A binder at this site had to suit several kinds of chemistry at once: a helix bearing both leucines and charged side chains, a strand with exposed backbone hydrogen-bonding groups, and loops mixing acidic, basic and aromatic residues. The target was a bacterial MIP18 family-like domain-containing protein, and the binder was a nanobody, numbered here sequentially along its chain.

Target: MDTVIRNKLAAVLDRVKDPENGMPVSEMGLVAGIKYKDAAHLFEIYFYPAEGAKACCVLLQMNAYSTMEKLIKEEMGKEFPYDKVIFKTA

Starting nanobody: QVQLQESGGGLVQAGGSLRLSCAASGNFLLIAILGWYRQAPGKEREFVAAISYGGRTNYADSVKGRFTISRDNAKNTVYLQMNSLKPEDTAVYYCASGYEYYWGQGTQVTVSS

Backbone model:
């Protein structure tokens, strides 16, 4: 079960790309990780704090959080149509 | 938060090998990027290697061909296989999440000539 979910999550993070440079979210350093709350049918997607970004400051400047959140949420809905998605700061 | 714990450091002769491990915790189903940085005394911390969840790797030029990064996604654990070690590789090696966002405590690697 967890392996299937993890593979679907990895596929989502690979398919969603920065509109400016085409870099997959999986490689941008934006997403810290993902938790799943089984009872709530809820994915919590954690972003790194913007203030702490030394290595990927250009990526943070080019991507408004709301734009990347919208793109990620759309792809998550395709893979997990019956689950909710929220975004948090790690 | 992601919490990171390194292990596997030590003293080794030049030409030798070491394997570092880093366990990431915090009840995450997935941690997207894990990597390694190092800091020698009196120098700035420098990038060594990173690996995405899907297995894509990136290496500093100084370690290409000698170091191999890998990960076990079920355990949220990242490894650094260091071969052909040189005295210049002597440093505290830090496991990192999201390139430079979160760090472990560090593990000392000392390469004697």
């Amino acid at each position: 079960m967890d392996t299937v979910i993890r593979n679907k999550l990895a596929a989502v993070l690979d398919r969603v790309k920065d509109p400016e440079n085409g870099m997959p979210v999986s490689e941008m350093g934006l997403v810290a990780g993902i938790k799943y709350k089984d009872a709530a049918h809820l994915f919590e997607i954690y972003f790194y704090p913007a203030e702490g970004a030394k290595a990927c400051c250009v990526l943070l400047q080019m991507n408004a959080y709301s734009t990347m959140e919208k793109l990620i949420k759309e792809e998550m809905g395709k893979e997990f149509p019956y689950d909710k998605v929220i975004f948090k700061t790690a | 938060q992601v919490q990171l714990q390194e292990s596997g450091g030590g003293l080794v002769q030049a030409g030798g090998s070491l394997r570092l491990s880093c366990a990431a915790s915090g009840n995450f189903l997935l941690i997207a990027i894990l990597g390694w940085y190092r800091q020698a005394p009196g120098k700035e911390r420098e990038f060594v290697a990173a690996i995405s969840y899907g297995g894509r790797t990136n290496y500093a030029d100084s370690v290409k061909g000698r170091f191999t990064i890998s990960r076990d996604n079920a355990k949220n654990t990242v490894y650094l296989q260091m071969n052909s070690l040189k005295p210049e590789d002597t440093a505290v090696y830090y496991c990192a999440s999201g390139y430079e966002y979160y760090w472990g405590q560090g593990t000392q690697v000392t390469v004697s000539s």

All structures and binding effects below were computed, and would need experiments to confirm them. Each round altered the incumbent, the best design up to that point, and was judged against it.

Round 1 made L30H/G98Y/Y102I. In CDR1, Leu30 had packed against the target's Leu9 and Leu13 and paired backbones with its Ile34. In CDR3, Gly98 and Tyr102 had touched target Tyr48, with Tyr102 also reaching Ala90. The prediction flagged a possible affinity loss. No reliable pose emerged, so the responsible change could not be identified.

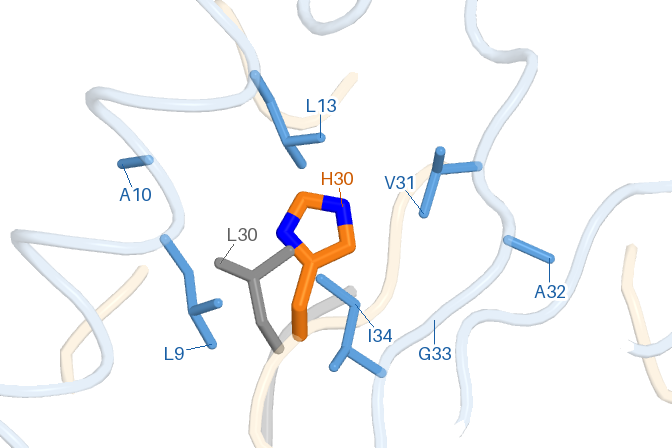
L30H beside target Leu9, Leu13 and Ile34, with the old side chain gray, the new one orange and target residues blue. In every panel, a dashed line is a polar contact in that particular model; the text goes by what most predictions agree on, which may be fewer bonds.

Round 2 tried F28I/I33T/G54S. Phe28 had lain against the target's Gly33, Ile34, Lys35 and Tyr46, and Ile33 against its Ser26, while Gly54 in CDR2 had no steady partner. The computed outcome was a loss. The complex was too uncertain to explain why.

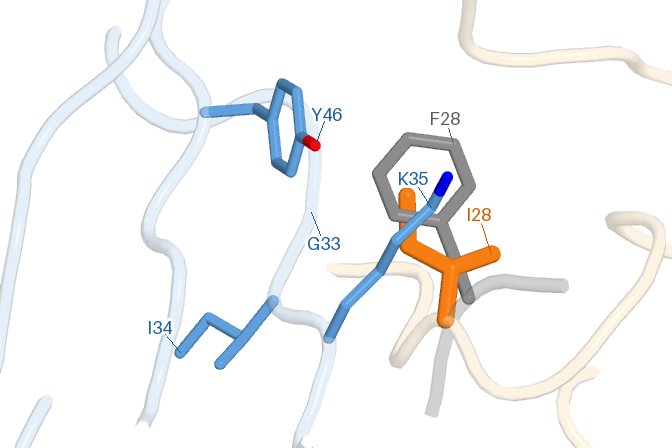
F28I beside target Gly33, Ile34, Lys35 and Tyr46.

Round 3 introduced R56H/G98I. Arg56 in CDR2 had formed salt bridges with the target's Asp14 and Glu27, and Gly98 a backbone hydrogen bond to its Tyr48. The pair was predicted to reduce affinity. There was no dependable pose, though a mostly neutral histidine would plausibly serve those acids poorly.

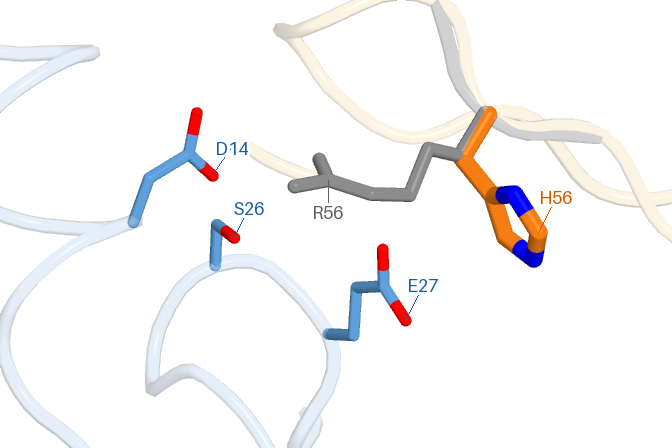
R56H, overlaid on the earlier pose, near target Asp14, Ser26 and Glu27.

Round 4 tested Y101W alone. Tyr101 in CDR3 had packed against the target's Tyr48, Pro49, Gly52 and Ala53, hydrogen-bonding to the Pro49 backbone. Modelled binding held about level, and the incumbent stayed. Tryptophan kept most of the packing and bonded to the Gly52 backbone instead, suggesting that either ring could serve.

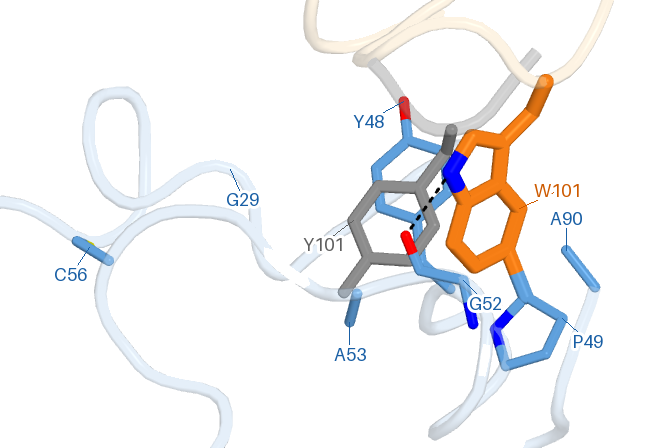
Y101W among target Tyr48, Pro49, Gly52 and Ala53.

Round 5 made A32V in CDR1, where the alanine had only paired backbones with the target's own Ala32. The prediction pointed to a large affinity gain, and this variant became the incumbent. Valine kept the pairing and added packing against target Ser26, Val31 and Ala32. Its compact, branched side chain, well suited to strand geometry, probably filled space that alanine had left empty.

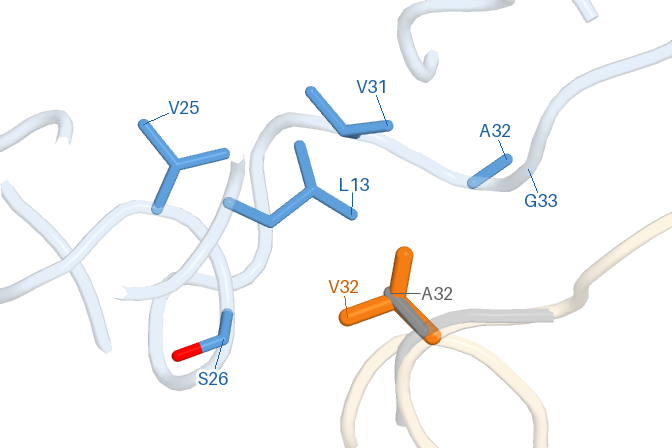
A32V beside target Ser26, Val31 and Ala32.

Round 6 combined V32W/Y53W/S97E. Val32 had held those new contacts, Tyr53 in CDR2 had rested on the target's Arg6 and Ala10, and Ser97 in CDR3 had hydrogen-bonded to its Tyr48. The computed result was a large loss. Without a trustworthy pose, crowding by the tryptophans remained only a guess.

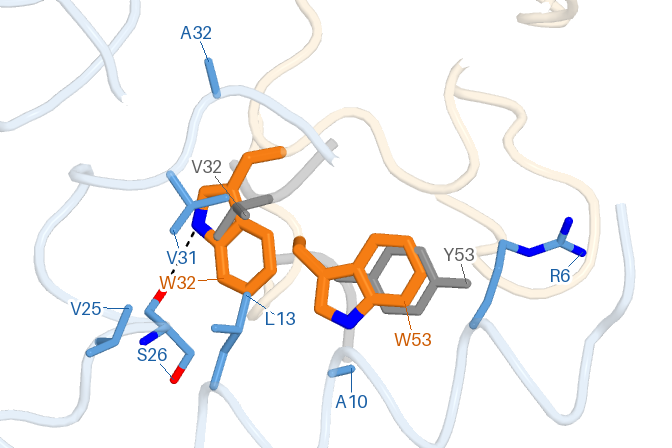
V32W and Y53W near target Arg6, Ala10, Ser26 and Val31.

Round 7 tried V32Y/I33N/Y53E. It replaced the same Val32 and Tyr53, along with Ile33, which by then leaned on the target's Glu27. The variant was predicted to reduce affinity sharply. No pose was convincing, but it shared a bulky ring at position 32 with the previous round, a possible common cause.

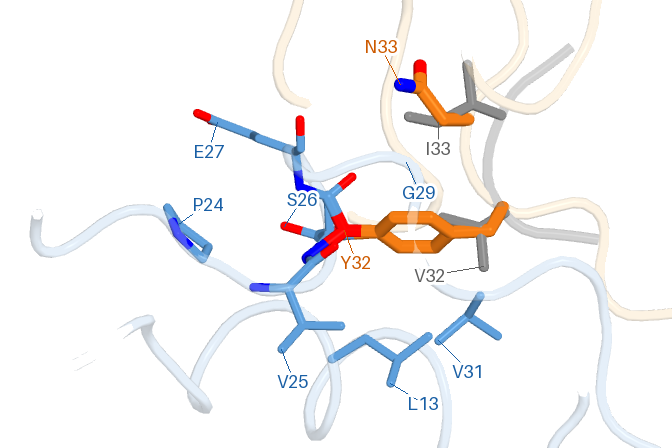
V32Y and I33N near target Ser26, Glu27 and Val31.

Round 8 tested Y101S, replacing a ring that packed on the target's Tyr48. Modelled binding worsened greatly. Serine found no steady partner and the pose shifted, with binder Tyr53 leaving target Arg6 and binder Arg56 losing its bridge to target Asp14. The aromatic ring apparently helped position the whole nanobody.

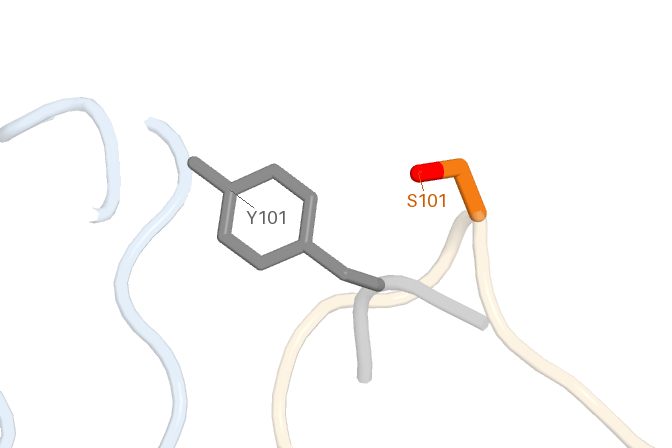
Y101S, with the old binder overlaid on the new pose and no target residue near enough to draw.

Round 9 made I33E/S52K/G98N. Ile33 had packed on the target's Glu27, Ser52 in CDR2 had grazed its Ser26 and Glu27, and Gly98 had bonded to its Tyr48. The prediction signalled a possible affinity loss. Lys52 bridged to Glu27 and Asn98 bonded to Tyr48, but Glu33 had no steady contact, and the binder's Arg56 and Ser97 lost their links to Asp14 and Tyr48 respectively. The new polar contacts may merely have displaced existing ones.

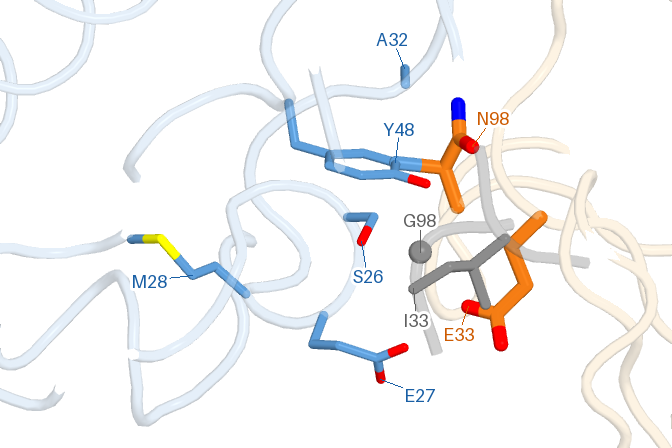
G98N and I33E near target Ser26, Glu27 and Tyr48.

Round 10 introduced L30I/E100G. In the incumbent, Leu30 had only paired backbones with the target's Ile34, and Glu100 in CDR3 had brushed its Lys54. The computed outcome was a gain, and both changes were carried forward. Ile30 added packing on target Leu9, the Gly100 backbone bonded to Lys54, and binder Tyr101 settled against that lysine, although the Arg56 bridge to target Asp14 lapsed. Glycine's flexibility may have helped the loop fit, but neither change was tested alone.

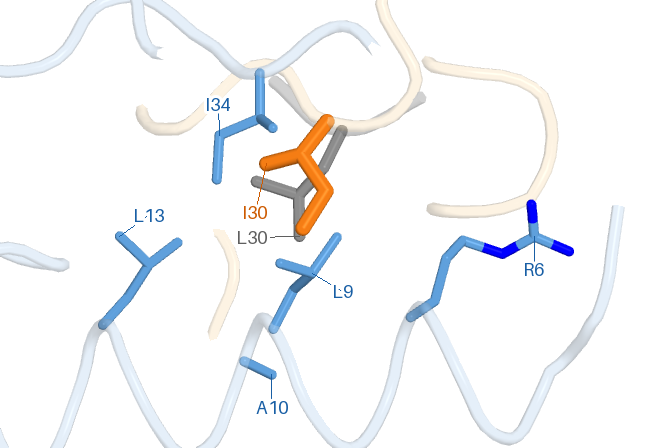
L30I beside target Leu9, Leu13 and Ile34.

Round 11 combined L29D/Y53F/G54T. Leu29 in CDR1 had packed on the target's Arg6 and Leu9 and paired backbones with its Ile34. Tyr53 had touched target Ala10, and Gly54 nothing steadily. The set was predicted to enhance affinity and became the incumbent.

Asp29 kept the pairing, formed a salt bridge with target Lys35 and bonded to the Tyr36 backbone. Phe53 spread across the helix at Arg6, Leu9, Ala10 and Leu13. Thr54 hydrogen-bonded to target Asp14, and binder Arg56 regained its bridge there. Better matching of both charge and nonpolar surface probably contributed, though the credit could not be divided.

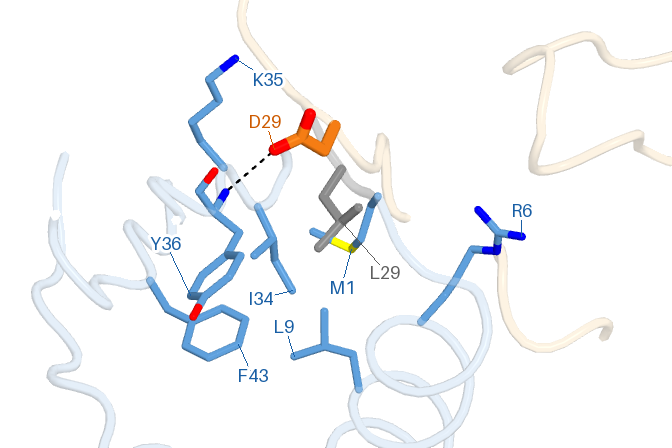
L29D near target Met1, Ile34, Lys35 and Tyr36.

Round 12 tested F28Y, where the phenylalanine lay against the target's Ala32, Gly33 and Tyr46. Modelled binding was essentially unchanged, so the incumbent remained. Tyrosine touched the same residues, and its hydroxyl appeared to add nothing.

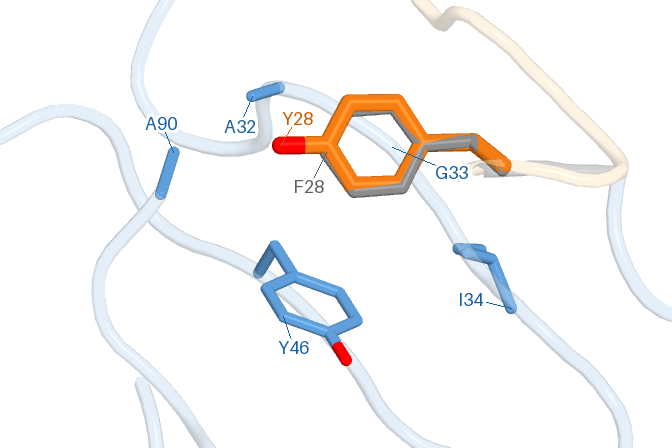
F28Y beside target Ala32, Gly33 and Tyr46.

Round 13 made D29R/V32L. Asp29 had engaged the target's Met1, Lys35 and Tyr36, and Val32 had nestled among its Leu13, Ser26, Val31 and Ala32. The prediction flagged a large possible affinity loss. Arg29 retained only the backbone pairing with target Ile34. Leu32 shifted its packing toward target Val25 and Ile34, and binder Phe53 lost both helix leucines. Reversing the charge beside Lys35 and enlarging position 32 could each have hurt.

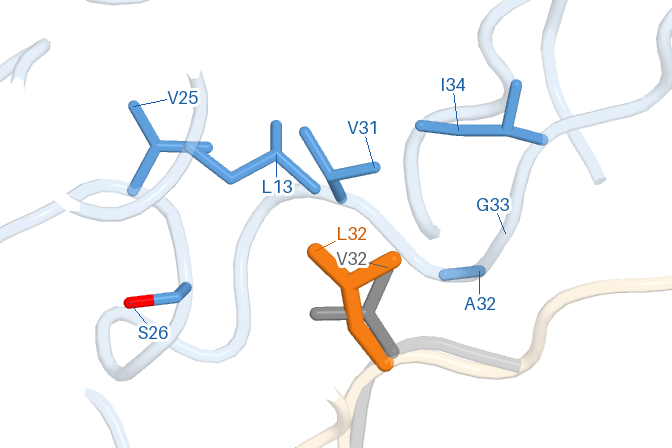
V32L among target Leu13, Val25, Val31 and Ile34.

Round 14 tried I31V/R56K/N58K. Ile31 had skimmed the target's Ala32 and Gly33, and Asn58 had no steady partner. Arg56 had bridged target Asp14 and Glu27, close to the like-charged Lys17. The computed outcome was a wash, and nothing was adopted. Val31 and Lys58 stayed peripheral, while Lys56 bridged Asp14 and packed on Glu27, perhaps preserving enough of arginine's role.

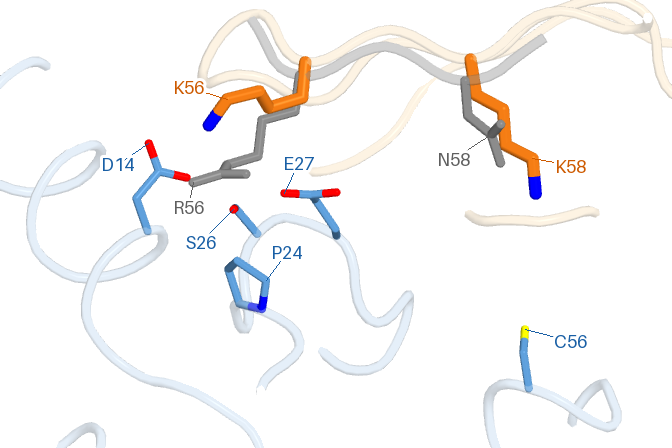
R56K and N58K near target Asp14, Pro24 and Glu27.

Round 15 combined F28T/V32T/Y101G. Phe28 had rested on the target's strands, Val32 between its Leu13 and Val31, and Tyr101 along its Tyr48, Pro49, Ala53 and Lys54. The variant was predicted to be strongly affinity-reducing. Thr28 still packed on the strands, but Thr32 gave up Leu13 and Ser26 while bonding to the Val31 backbone, and Gly101 hardly reached Tyr48. Given round 8, removing the ring at 101 was probably part of the cause.

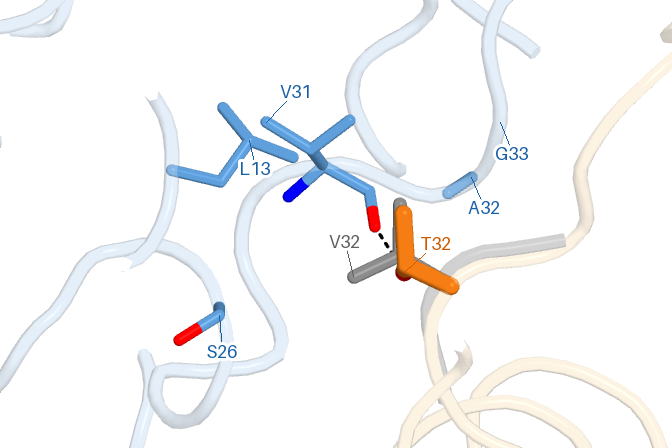
V32T near target Leu13, Ser26 and Val31.

Round 16 made F28I/I31V/R56K. Phe28 had packed on the target's Ala32, Gly33 and Tyr46, Ile31 had skimmed the same strand as Phe28, and Arg56 had bridged target Asp14 and Glu27. Modelled binding held, leaving the incumbent in place. Ile28 packed on Gly33, Ile34 and Tyr46, suggesting that a ring was dispensable there. Lys56 touched Glu27 without a salt bridge, and the contacts did not explain why that cost so little.

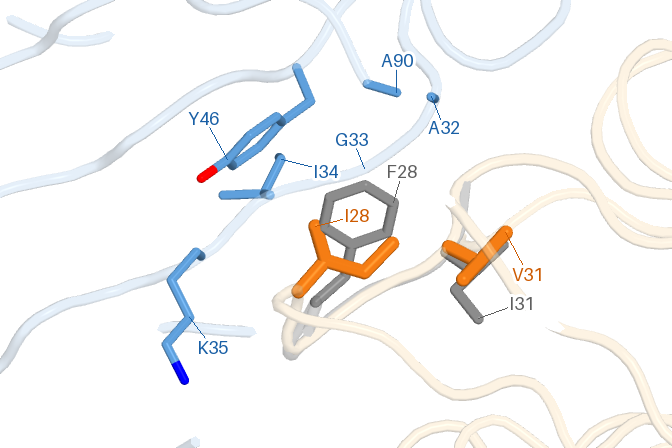
F28I and I31V near target Gly33, Ile34 and Tyr46.

The best design was the incumbent from round 11, carrying L29D/L30I/A32V/Y53F/G54T/E100G. It had a confidently modelled interface and was predicted to bind far better than the starting nanobody.

Final nanobody: QVQLQESGGGLVQAGGSLRLSCAASGNFDIIVILGWYRQAPGKEREFVAAISFTGRTNYADSVKGRFTISRDNAKNTVYLQMNSLKPEDTAVYYCASGYGYYWGQGTQVTVSS

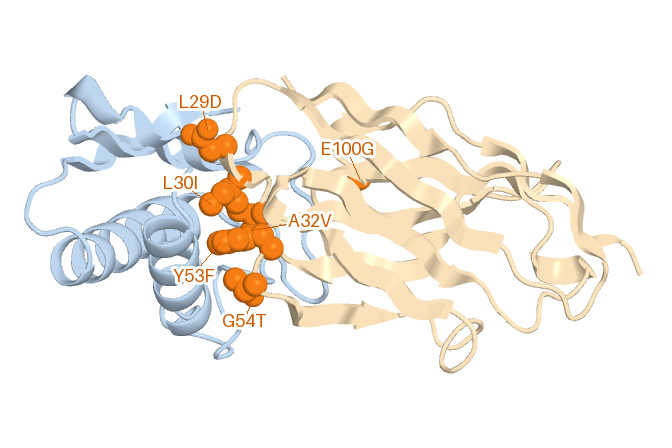
The final complex, with the target pale blue, the binder pale orange and side chains that differ from the start as orange spheres.

The predictions favored a binder whose CDR1 paired backbones with the target's Ala32 and Ile34 through positions 29, 30 and 32. The clearest side-chain preferences were a compact, nonpolar valine at 32 and an aromatic ring at 101 against target Tyr48. Other favored residues arrived in groups: isoleucine at 30 with glycine at 100, and an acid at 29 facing target Lys35 with phenylalanine at 53 on the helix leucines and threonine at 54 beside Asp14. A positive side chain at 56 suited the target's Asp14 and Glu27, while position 28 tolerated several hydrophobic shapes.

The predictions most directly disfavored a small residue at 101. Larger or polar residues at 32, arginine at 29, polar replacements for Ile33 and any replacement tried for Gly98 also appeared only in weaker-ranked designs, though always alongside other changes.